The target is the anti-anti-sigma factor from Novispirillum itersonii, a member of a protein family that helps bacteria control transcription, and the chain shown may be one domain of it. The binder is an antibody Fv, a heavy and a light variable domain. Both are numbered sequentially along the chains as shown, not by an antibody scheme.

Target sequence: MDYTVTSSGDTRTASLKGRLTFQEQRLFRTLIEDMFSEAAARYVIDLKQVEYIDSSGLGMLLIARKRAQQAKAVIALTNVPANARETFTTARFEDLFEISG

Starting design, heavy then light: VH: QVQLQESGPGLVKPSETLSLTCTVSGGSGIFFLISWIRQPPGKGLEWIGYIDLLGYTEYNPSLKSRVTISVDTAKNQFSLNLNSVTAADTAVYYCARRDMNVDDIPKAFLGMGVWGQGTPVTVSS VL: DIVMTQSPLSLPVTPGEPASMSCRSSQSLLYSDGDSSLDWYLQKPGQSPQLLIYLASNRFSGVSDRFSGSGSGTNFTLKISRVEAEDVGVYYCMQFYGRPITFGPGTKVDIK

A model of the two together, with the target as the first chain:
């Protein structure tokens, strides 16, 4: 996994690339530190370049949501991979995240 | 409380396929991995691979050409198939569950907190 | 593969006294946030392994506070503050930093 974090206005966007799985937790830990190192009204996780996400990856997104809630900010997911769409629906992620793309 | 139980034949002939099932009961949640680990007689532990509820797998490269791990979510069952077995595959086979605590970073990634009893498998003619 | 070594391989102990054992990895297991991806397991005679410590220093739920883990990077220690008879068994360290996941050879703890 690889990532970049950018800011535009009051939004911070984390663009992820590769896989978001259990073995990627090393980079996820650094992503969370980077993403929340600056205050924002809105945090976006862009999954456009994510090839695969496992159940641990879903849990990691919930952890990011908890951090955004603590910051009293909105969290959104964009470009959810096709292989995760059914699981996102089953887990009711649309009730927990703003989802687009 | 989550419980794991391995099942399968205790004796397998050389060159055949070893098939085991791990049944998960008593728990809830979706953020966990089921690992398969084996222990040859009098020896240490060897990780075979893991799977999650979405069917994502990782395998030990030393076994990857012969191993398949799968899940049947309707039955809460996780299966191990190991092809073309030899006497070197004789071991006690364990399944173990690693949970994720989604409320806490960095302590979200727990160890393998629940283990089955283990099932002995002998590969012999 | 990340190679795990443990010392001593055999550790005779006296009930009521402290005990200590070590685990070493061939590469650093350290994450950027200061955690190391190292677990400790106990396998009592005739039983499945059981989790004692995760991420080098965190006791698993229900594990006695007589057990403590420390260390980071490549060197890790498990301590038992006061040994009891039920502590007999083989103690394994395990890393999940790299692929494949690997175990150490174990430290066998026996009563003297």
């Amino acid at each position: 996994m690889d990532y970049t974090v950018t800011s535009s206005g009051d939004t911070r966007t984390a663009s992820l690339k590769g896989r978001l799985t259990f073995q990627e937790q090393r980079l996820f830990r650094t992503l969370i530190e980077d993403m929340f190192s600056e205050a924002a009204a809105r945090y976006v996780i862009d999954l456009k370049q994510v090839e695969y996400i496992d159940s641990s990856g879903l849990g990691m997104l919930l952890i990011a949501r908890k951090r955004a809630q603590q910051a009293k900010a909105v969290i959104a997911l964009t470009n959810v991979p096709a292989n995760a769409r059914e699981t996102f629906t089953t887990a009711r992620f649309e009730d927990l995240f703003e989802i687009s793309g | 409380q989550v419980q794991l139980q391995e099942s399968g034949p205790g004796l397998v002939k050389p060159s055949e396929t070893l098939s085991l099932t791990c049944t998960v009961s008593g728990g809830s949640g979706i953020f966990f991995l089921i690992s398969w680990i084996r222990q040859p007689p009098g020896k240490g532990l060897e990780w075979i691979g893991y799977i999650d509820l979405l069917g994502y797998t990782e395998y030990n490269p030393s076994l990857k050409s012969r191993v398949t791990i799968s899940v049947d979510t309707a039955k809460n069952q996780f299966s191990l198939n190991l092809n073309s077995v030899t006497a070197a595959d004789t071991a006690v086979y364990y399944c173990a569950r690693r949970d994720m605590n989604v409320d806490d970073i960095p302590k979200a990634f727990l160890g393998m907190g629940v283990w089955g009893q283990g099932t002995p498998v002998t590969v012999s003619s | 593969d990340i190679v795990m070594t443990q010392s001593p391989l055999s550790l005779p102990v006296t009930p009521g006294e402290p005990a200590s054992m070590s685990c070493r990895s061939s590469q650093s297991l350290l994450y950027s946030d200061g955690d190391s991806s190292l677990d400790w397991y106990l396998q009592k005679p005739g039983q499945s392994p059981q989790l004692l410590i995760y991420l080098a220093s965190n006791r698993f739920s229900g594990v006695s506070d007589r057990f403590s883990g420390s260390g980071s990077g490549t060197n890790f220690t498990l301590k038992i503050s006061r040994v009891e008879a039920e502590d007999v068994g083989v103690y394994y360290c395990m890393q999940f930093y790299g692929r494949p996941i690997t175990f150490g050879p174990g430290t066998k703890v026996d009563i003297k």

Nothing here was measured: the structures are models, and whether each change helped or hurt binding was also a computed verdict.

In the starting model, the heavy chain covered most of the site. Its F31, in CDR-H1, lay against L58, G59 and L62 on a target helix, with M100 and V102 from CDR-H3 close by. Target F22, in a loop, was ringed by heavy L33, Y50 and R98 and by light F96. Heavy D52 hydrogen-bonded to S55, both to its side chain and to its backbone, although it also sat near the like-charged D54. The light chain faced a basic stretch of helix: its D33 and D35 formed salt bridges with target R29, while Y31 and Y97 lay on R26. This was the first working design.

The first variant combined heavy F31D/M100V with light D35Y, and it ranked far lower than the working design. F31 had rested on L58, G59 and L62, M100 on S56, G59 and M60, and light D35 had paired with R29. The variant's complex could not be modelled with confidence, so its new contacts are unknown. A charged aspartate is a poor match for the apolar patch under residue 31, which may have contributed, but the three replacements were not separated. The working design stayed as it was.

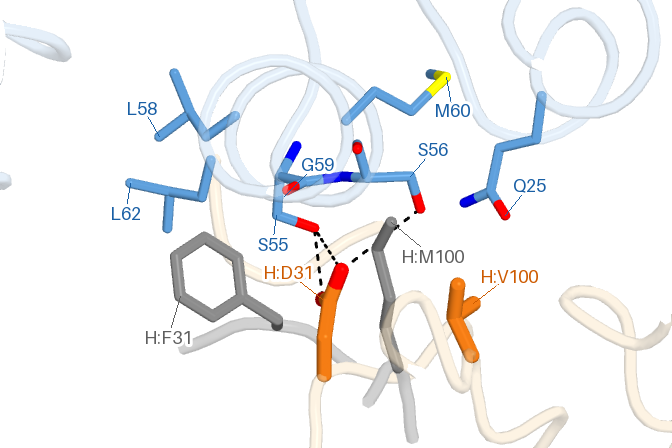
Heavy F31D and M100V, with the old side chains in gray, the new ones in orange and target residues, including L58, G59, M60 and L62, in blue. Each close-up shows one of several predicted models, with close polar atoms joined by dashes; the text follows the consensus of the predictions, so the two can differ.

The next variant carried heavy F31W alone, and by the score it was far inferior. The tryptophan still lay on L58, G59 and L62, as the phenylalanine had, but V102 in CDR-H3 lost its contact with G59. Tryptophan is the larger side chain, and its bulk may have disturbed the neighboring loop. The replacement was not kept.

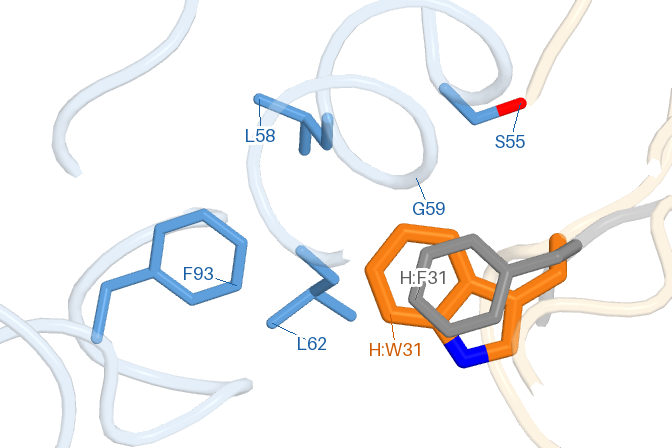
Heavy F31W beside target residues S55, L58, G59, L62 and F93.

Heavy L53A, in CDR-H2, was tested by itself and ranked higher than the working design. L53 had made no lasting contact with the target, and A53 did little more than graze S55. Elsewhere, light D33 was no longer close to the like-charged target E33. These contacts do not account for the gain, though a smaller, less greasy side chain may simply suit a position that has so little to hold. A53 was carried forward into the working design.

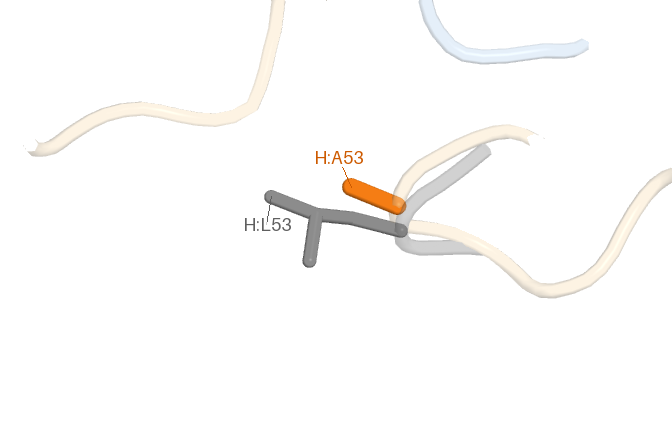
Heavy L53A, where no target residue is close enough to be drawn.

Heavy F31G, again a single replacement in CDR-H1, ranked far lower. The phenylalanine had covered L58, G59 and L62; glycine has no side chain with which to do so, and no trustworthy placement of the complex was obtained. The likeliest reading is that the loss of the aromatic ring itself was harmful. F31 remained.

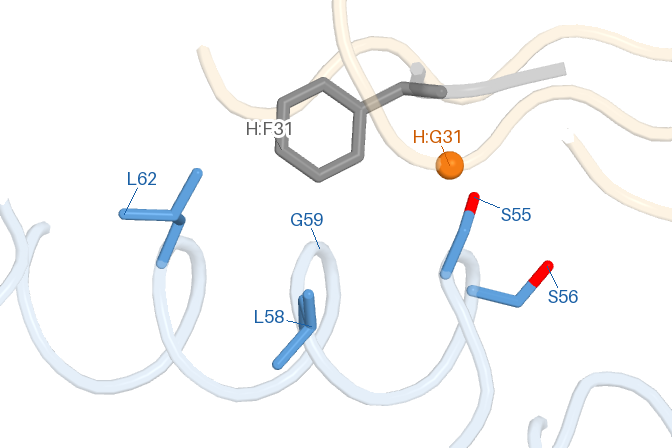
Heavy F31G beside target residues S55, S56, L58, G59 and L62.

Light Y31F, in CDR-L1, was predicted to be harmless, ranking level with the working design. The tyrosine had hydrogen-bonded to Q25 and lain against Q25, R26 and R29. Phenylalanine gave up the hydrogen bond but kept all three packing contacts. The ring therefore seems to matter more here than the hydroxyl. With no gain to show, the replacement was not adopted at this point.

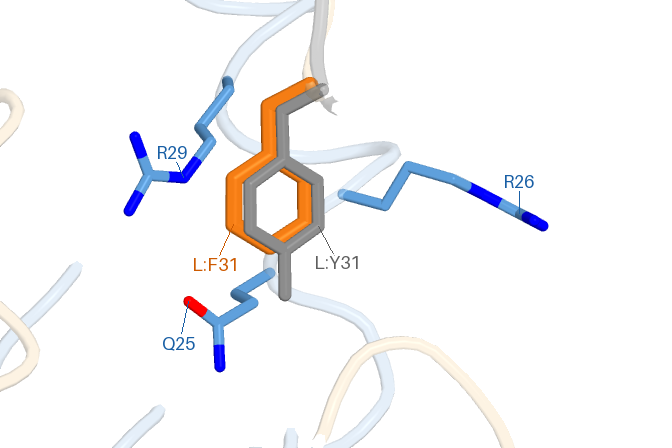
Light Y31F beside target residues Q25, R26 and R29.

A variant with heavy Y50H/Y56R/R98L ranked far lower. Y50 had touched F22 and hydrogen-bonded to Q23; H50 kept only F22. R56 still met Y52 and D54 but lost the tyrosine's contact with T21, and L98 no longer held F22 as R98 had. Weaker cover around F22 and Q23 is a plausible reason, but the blame cannot be divided among the three. The working design was unchanged.

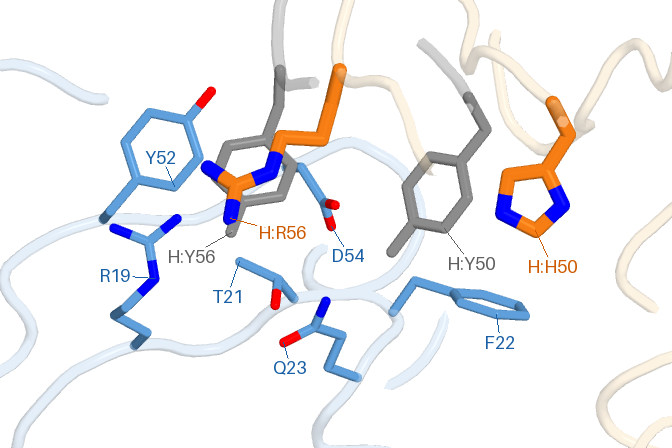
Heavy Y56R and Y50H beside target residues including R19, F22, Q23, Y52 and D54.

Heavy Y50M/L54S/M100Q came together with light D33G, and the variant was far inferior by the score. In the working design, Y50 served F22 and Q23, L54 lay on D54, S55 and T87, M100 covered S56, G59 and M60, and D33 paired with R29. The model of the variant was too uncertain to show what replaced these contacts. Glycine cannot supply the negative charge that D33 offered R29, which may be part of the story. None of the four was kept.

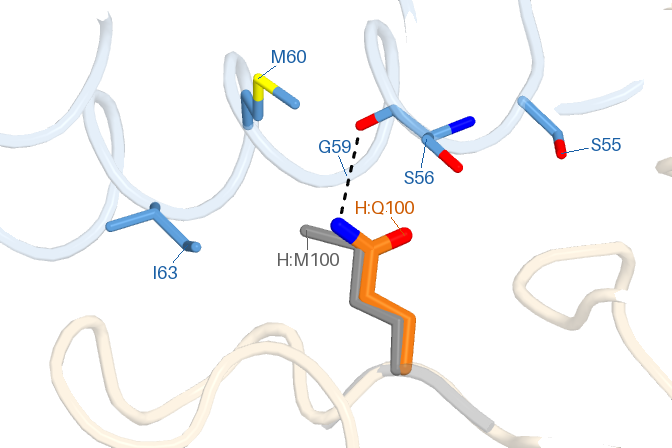
Heavy M100Q beside target residues S55, S56, G59, M60 and I63.

Heavy F31W was tried again, now alongside A53, and it ranked lower, though not by as much as on the starting design. W31 kept L58, G59 and L62 and reached F93 as well, while Y50 gained a packing contact with Q23. Against that, M100 lost M60 and V102 lost G59. As before, the bulk of tryptophan may have cost the CDR-H3 loop some of its fit. F31 was retained.

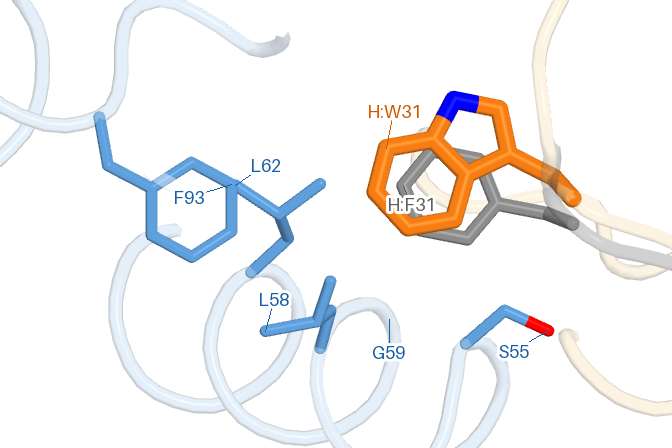
Heavy F31W, in the background containing A53, beside target residues S55, L58, G59, L62 and F93.

The variant with heavy Y56K/V102T/I105L and light Y31F was superior by the score. K56 stayed on Y52 and D54, where a positive charge near an aspartate is a reasonable match, and T102 held G59 and L62 just as V102 had. L105, in CDR-H3, exchanged K66 and R67 for F28, R29 and I32 while keeping I63, and its backbone hydrogen-bonded to R29, as did that of neighboring P106. Light F31 again lost the bond to Q25 but kept its packing. Since Y31F had been neutral alone, the gain probably came from the heavy-chain replacements or from the combination. All four entered the working design.

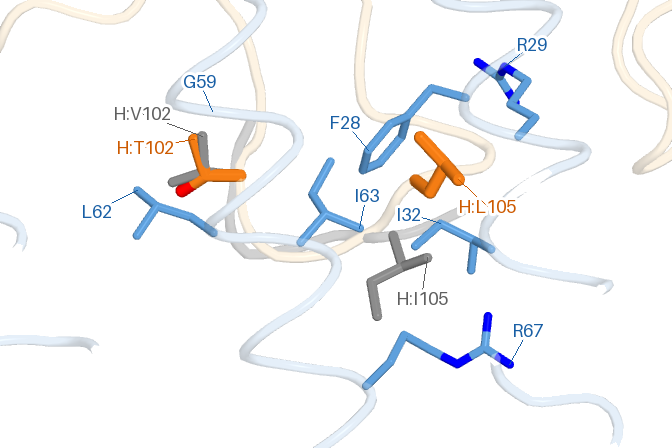
Heavy I105L and V102T beside target residues including F28, R29, G59, L62 and I63.

Next came heavy P106K with light L30I/R99L, and this variant also ranked higher. K106 preserved the backbone hydrogen bond to R29, so that contact did not depend on the proline. Light residue 30 had no lasting contact before or after. L99, in CDR-L3, lay on Q23 as R99 had, but without a positive charge; in the starting model R99 had been near the like-charged R19, so its removal may have eased some repulsion. Light Y97 now hydrogen-bonded to R26 through its backbone. Which replacement helped is unresolved, and all three were carried forward.

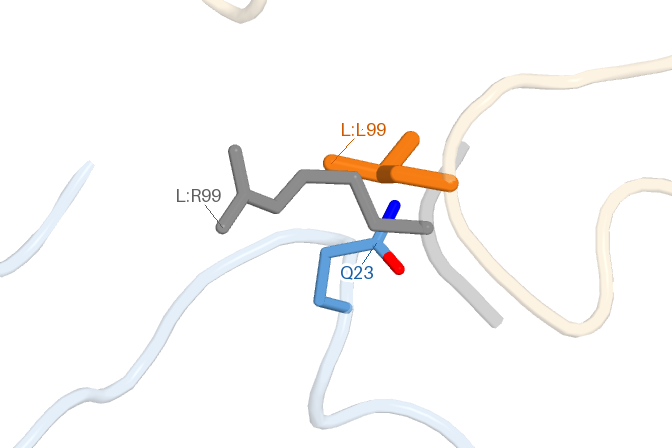
Light R99L beside target residue Q23.

Heavy D52G/R98T/T102H ranked far lower than the working design. D52 had provided the hydrogen bonds to S55, R98 had lain on F22, and T102 had covered G59 and L62. No dependable model of the variant emerged. Glycine has no side chain to bond with S55, so that loss is a fair suspect, but the three replacements were never tested apart. The working design kept its original residues at all three positions.

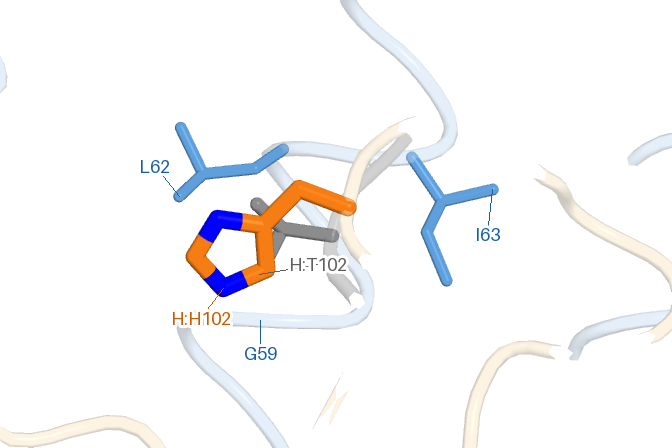
Heavy T102H beside target residues G59, L62 and I63.

The light-chain variant F31R/F96N/Y97N was predicted to be harmful, ranking lower. R31 kept R26 but lost L27, N96 still touched F22, and N97 made only marginal contact with R26, without the backbone hydrogen bond of Y97. A further change appeared in the heavy chain, where K106 moved close to the like-charged R29 and lost its own backbone bond there. Placing a positive arginine beside target R26 is an unfavorable charge match and may have contributed. The aromatic residues stayed.

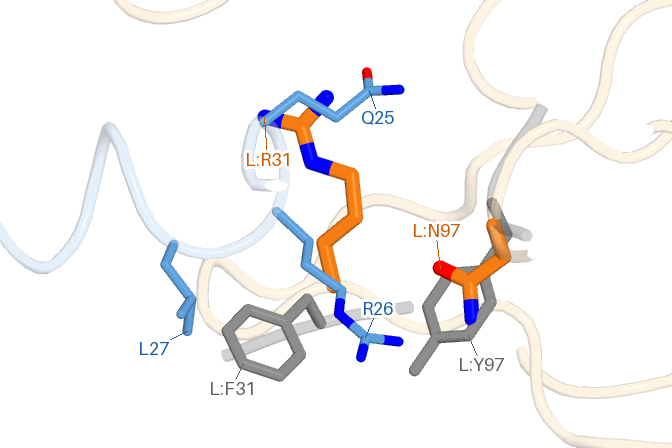
Light F31R and Y97N beside target residues Q25, R26 and L27.

Light D35Q, a single replacement in CDR-L1, left the ranking about the same. D35 had formed a salt bridge with R29, while the uncharged Q35 hardly met it; heavy L54 picked up a contact with T87. The salt bridge from D35 therefore looks dispensable, perhaps because D33 also pairs with R29. The aspartate was retained.

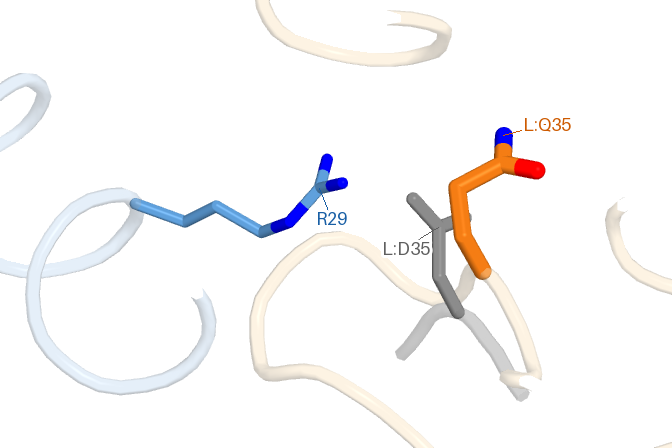
Light D35Q beside target residue R29.

Four heavy-chain replacements, I30V/Y50S/D104H/F109R, were combined in a variant that ranked far lower. I30 had given a backbone hydrogen bond to S55, Y50 had held F22 and Q23, D104 had scarcely met I63, and F109 had lain on F22, Q25 and S56. The variant's binding position could not be predicted reliably. Exchanging the aromatic F109 for a charged arginine is the most drastic change in character, and may have hurt, but nothing isolates it. The working design stood.

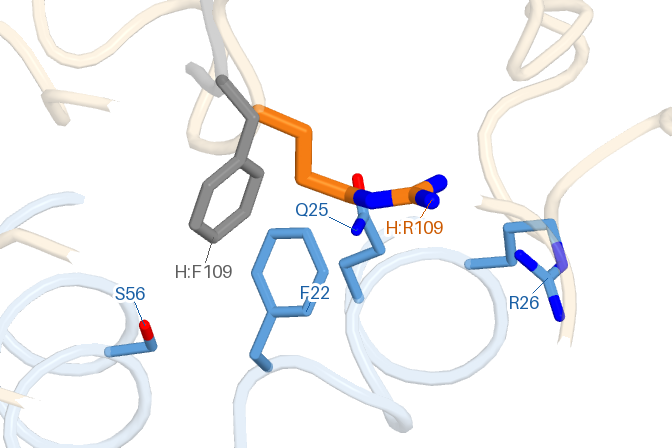
Heavy F109R laid onto the earlier design's pose, beside target residues F22, Q25, R26 and S56.

Heavy Y50G with light D33M/G98Y gave a variant that ranked lower. G50 lost both F22 and Q23. M33 still lay against R29 but, being uncharged, could not keep the salt bridge, and Y98 brushed R26 where G98 had brushed Q23. The losses at 50 and 33 both fit the result, and the data do not choose between them. None of the three was adopted.

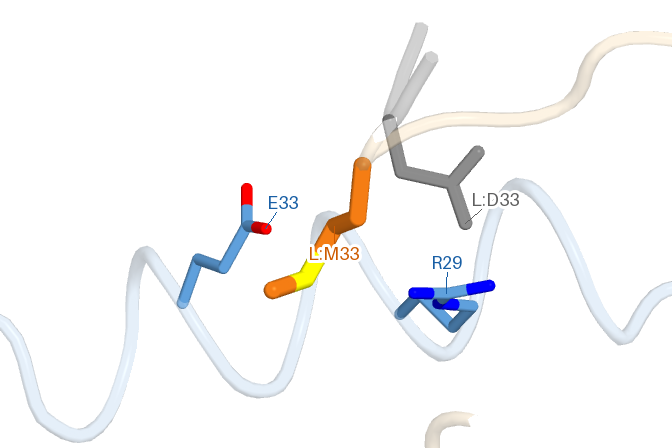
Light D33M beside target residues R29 and E33.

Heavy F31T/F32H/D52Y and light D33R together ranked far lower. F31 had covered L58, G59 and L62, F32 had only skimmed S55, D52 had bonded to S55, and D33 had paired with R29. The modelled complex was not reliable enough to read new contacts from. An arginine at light 33 would oppose R29 rather than attract it, one likely handicap among several possible ones. The working design was kept.

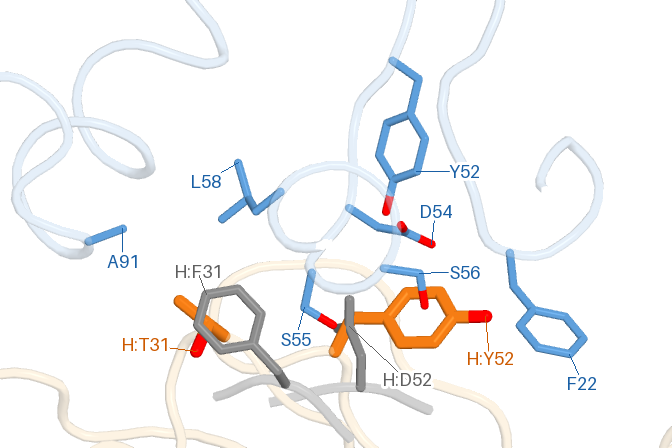
Heavy F31T and D52Y beside target residues including F22, D54, S55, S56 and L58.

Heavy L33G/Y50L/L54M was far inferior by the score. G33 and L50 both lost their hold on F22, and L50 also gave up the hydrogen bond to Q23. M54 kept S55 and added L58 and T87 but dropped D54. Further away, the backbone bond from I30 to S55, the contact of L105 with F28 and the bond from light S32 to T30 all disappeared. Stripping cover from F22 is the simplest explanation, though the replacements were not separated. The working design was again unchanged.

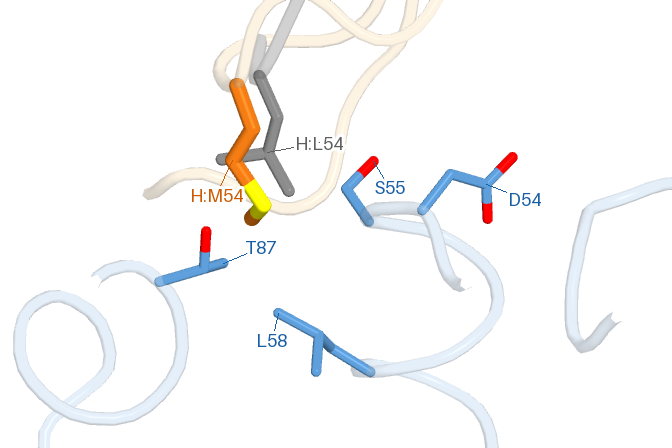
Heavy L54M beside target residues D54, S55, L58 and T87.

The best design overall was therefore the one that had gained heavy P106K and light L30I/R99L, on top of heavy L53A, Y56K, V102T and I105L and light Y31F. It ranked far higher than the starting design, and its interface was modelled with confidence.

Final design, heavy then light: VH: QVQLQESGPGLVKPSETLSLTCTVSGGSGIFFLISWIRQPPGKGLEWIGYIDALGKTEYNPSLKSRVTISVDTAKNQFSLNLNSVTAADTAVYYCARRDMNTDDLKKAFLGMGVWGQGTPVTVSS VL: DIVMTQSPLSLPVTPGEPASMSCRSSQSLIFSDGDSSLDWYLQKPGQSPQLLIYLASNRFSGVSDRFSGSGSGTNFTLKISRVEAEDVGVYYCMQFYGLPITFGPGTKVDIK

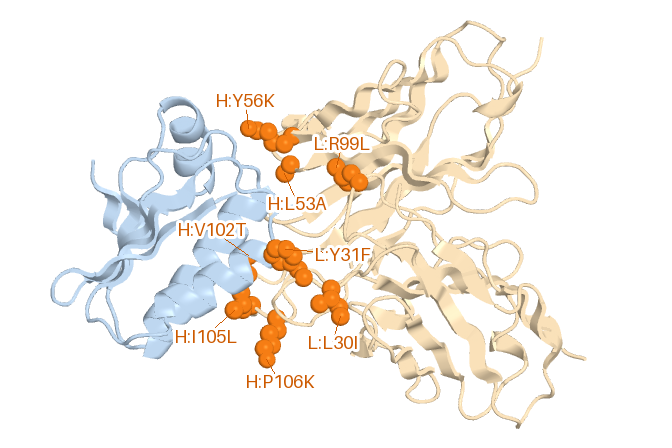
The whole final complex, with the target in pale blue, the binder in pale orange and the side chains that differ from the start as orange spheres.

For this target, the predictions most clearly favored phenylalanine at heavy 31, against L58, G59 and L62: glycine and tryptophan each ranked lower when tested alone. They also favored a small residue at heavy 53, where alanine alone brought a gain. Around F22, they favored keeping heavy L33 and Y50, and Y50 also bonds to Q23. Every variant that altered Y50 ranked lower, but always with other changes. The same caution applies to heavy D52, L54, R98, M100 and F109, which are best left in place until tested singly.

Lysine at heavy 56 and 106, threonine at 102 and leucine at 105 arrived in successful combinations, so they are reasonable choices without individual proof. Toward the basic helix, the predictions favored an aromatic ring at light 31, with or without a hydroxyl, and an acid at light 33 to meet R29. The acid at light 35 appeared optional. Leucine at light 99 was also part of a gain. What to avoid, as far as these predictions go, is polar, charged or oversized side chains at heavy 31, added positive charge facing R26 and R29 from light 31 and 33, and the loss of side chains that cover F22.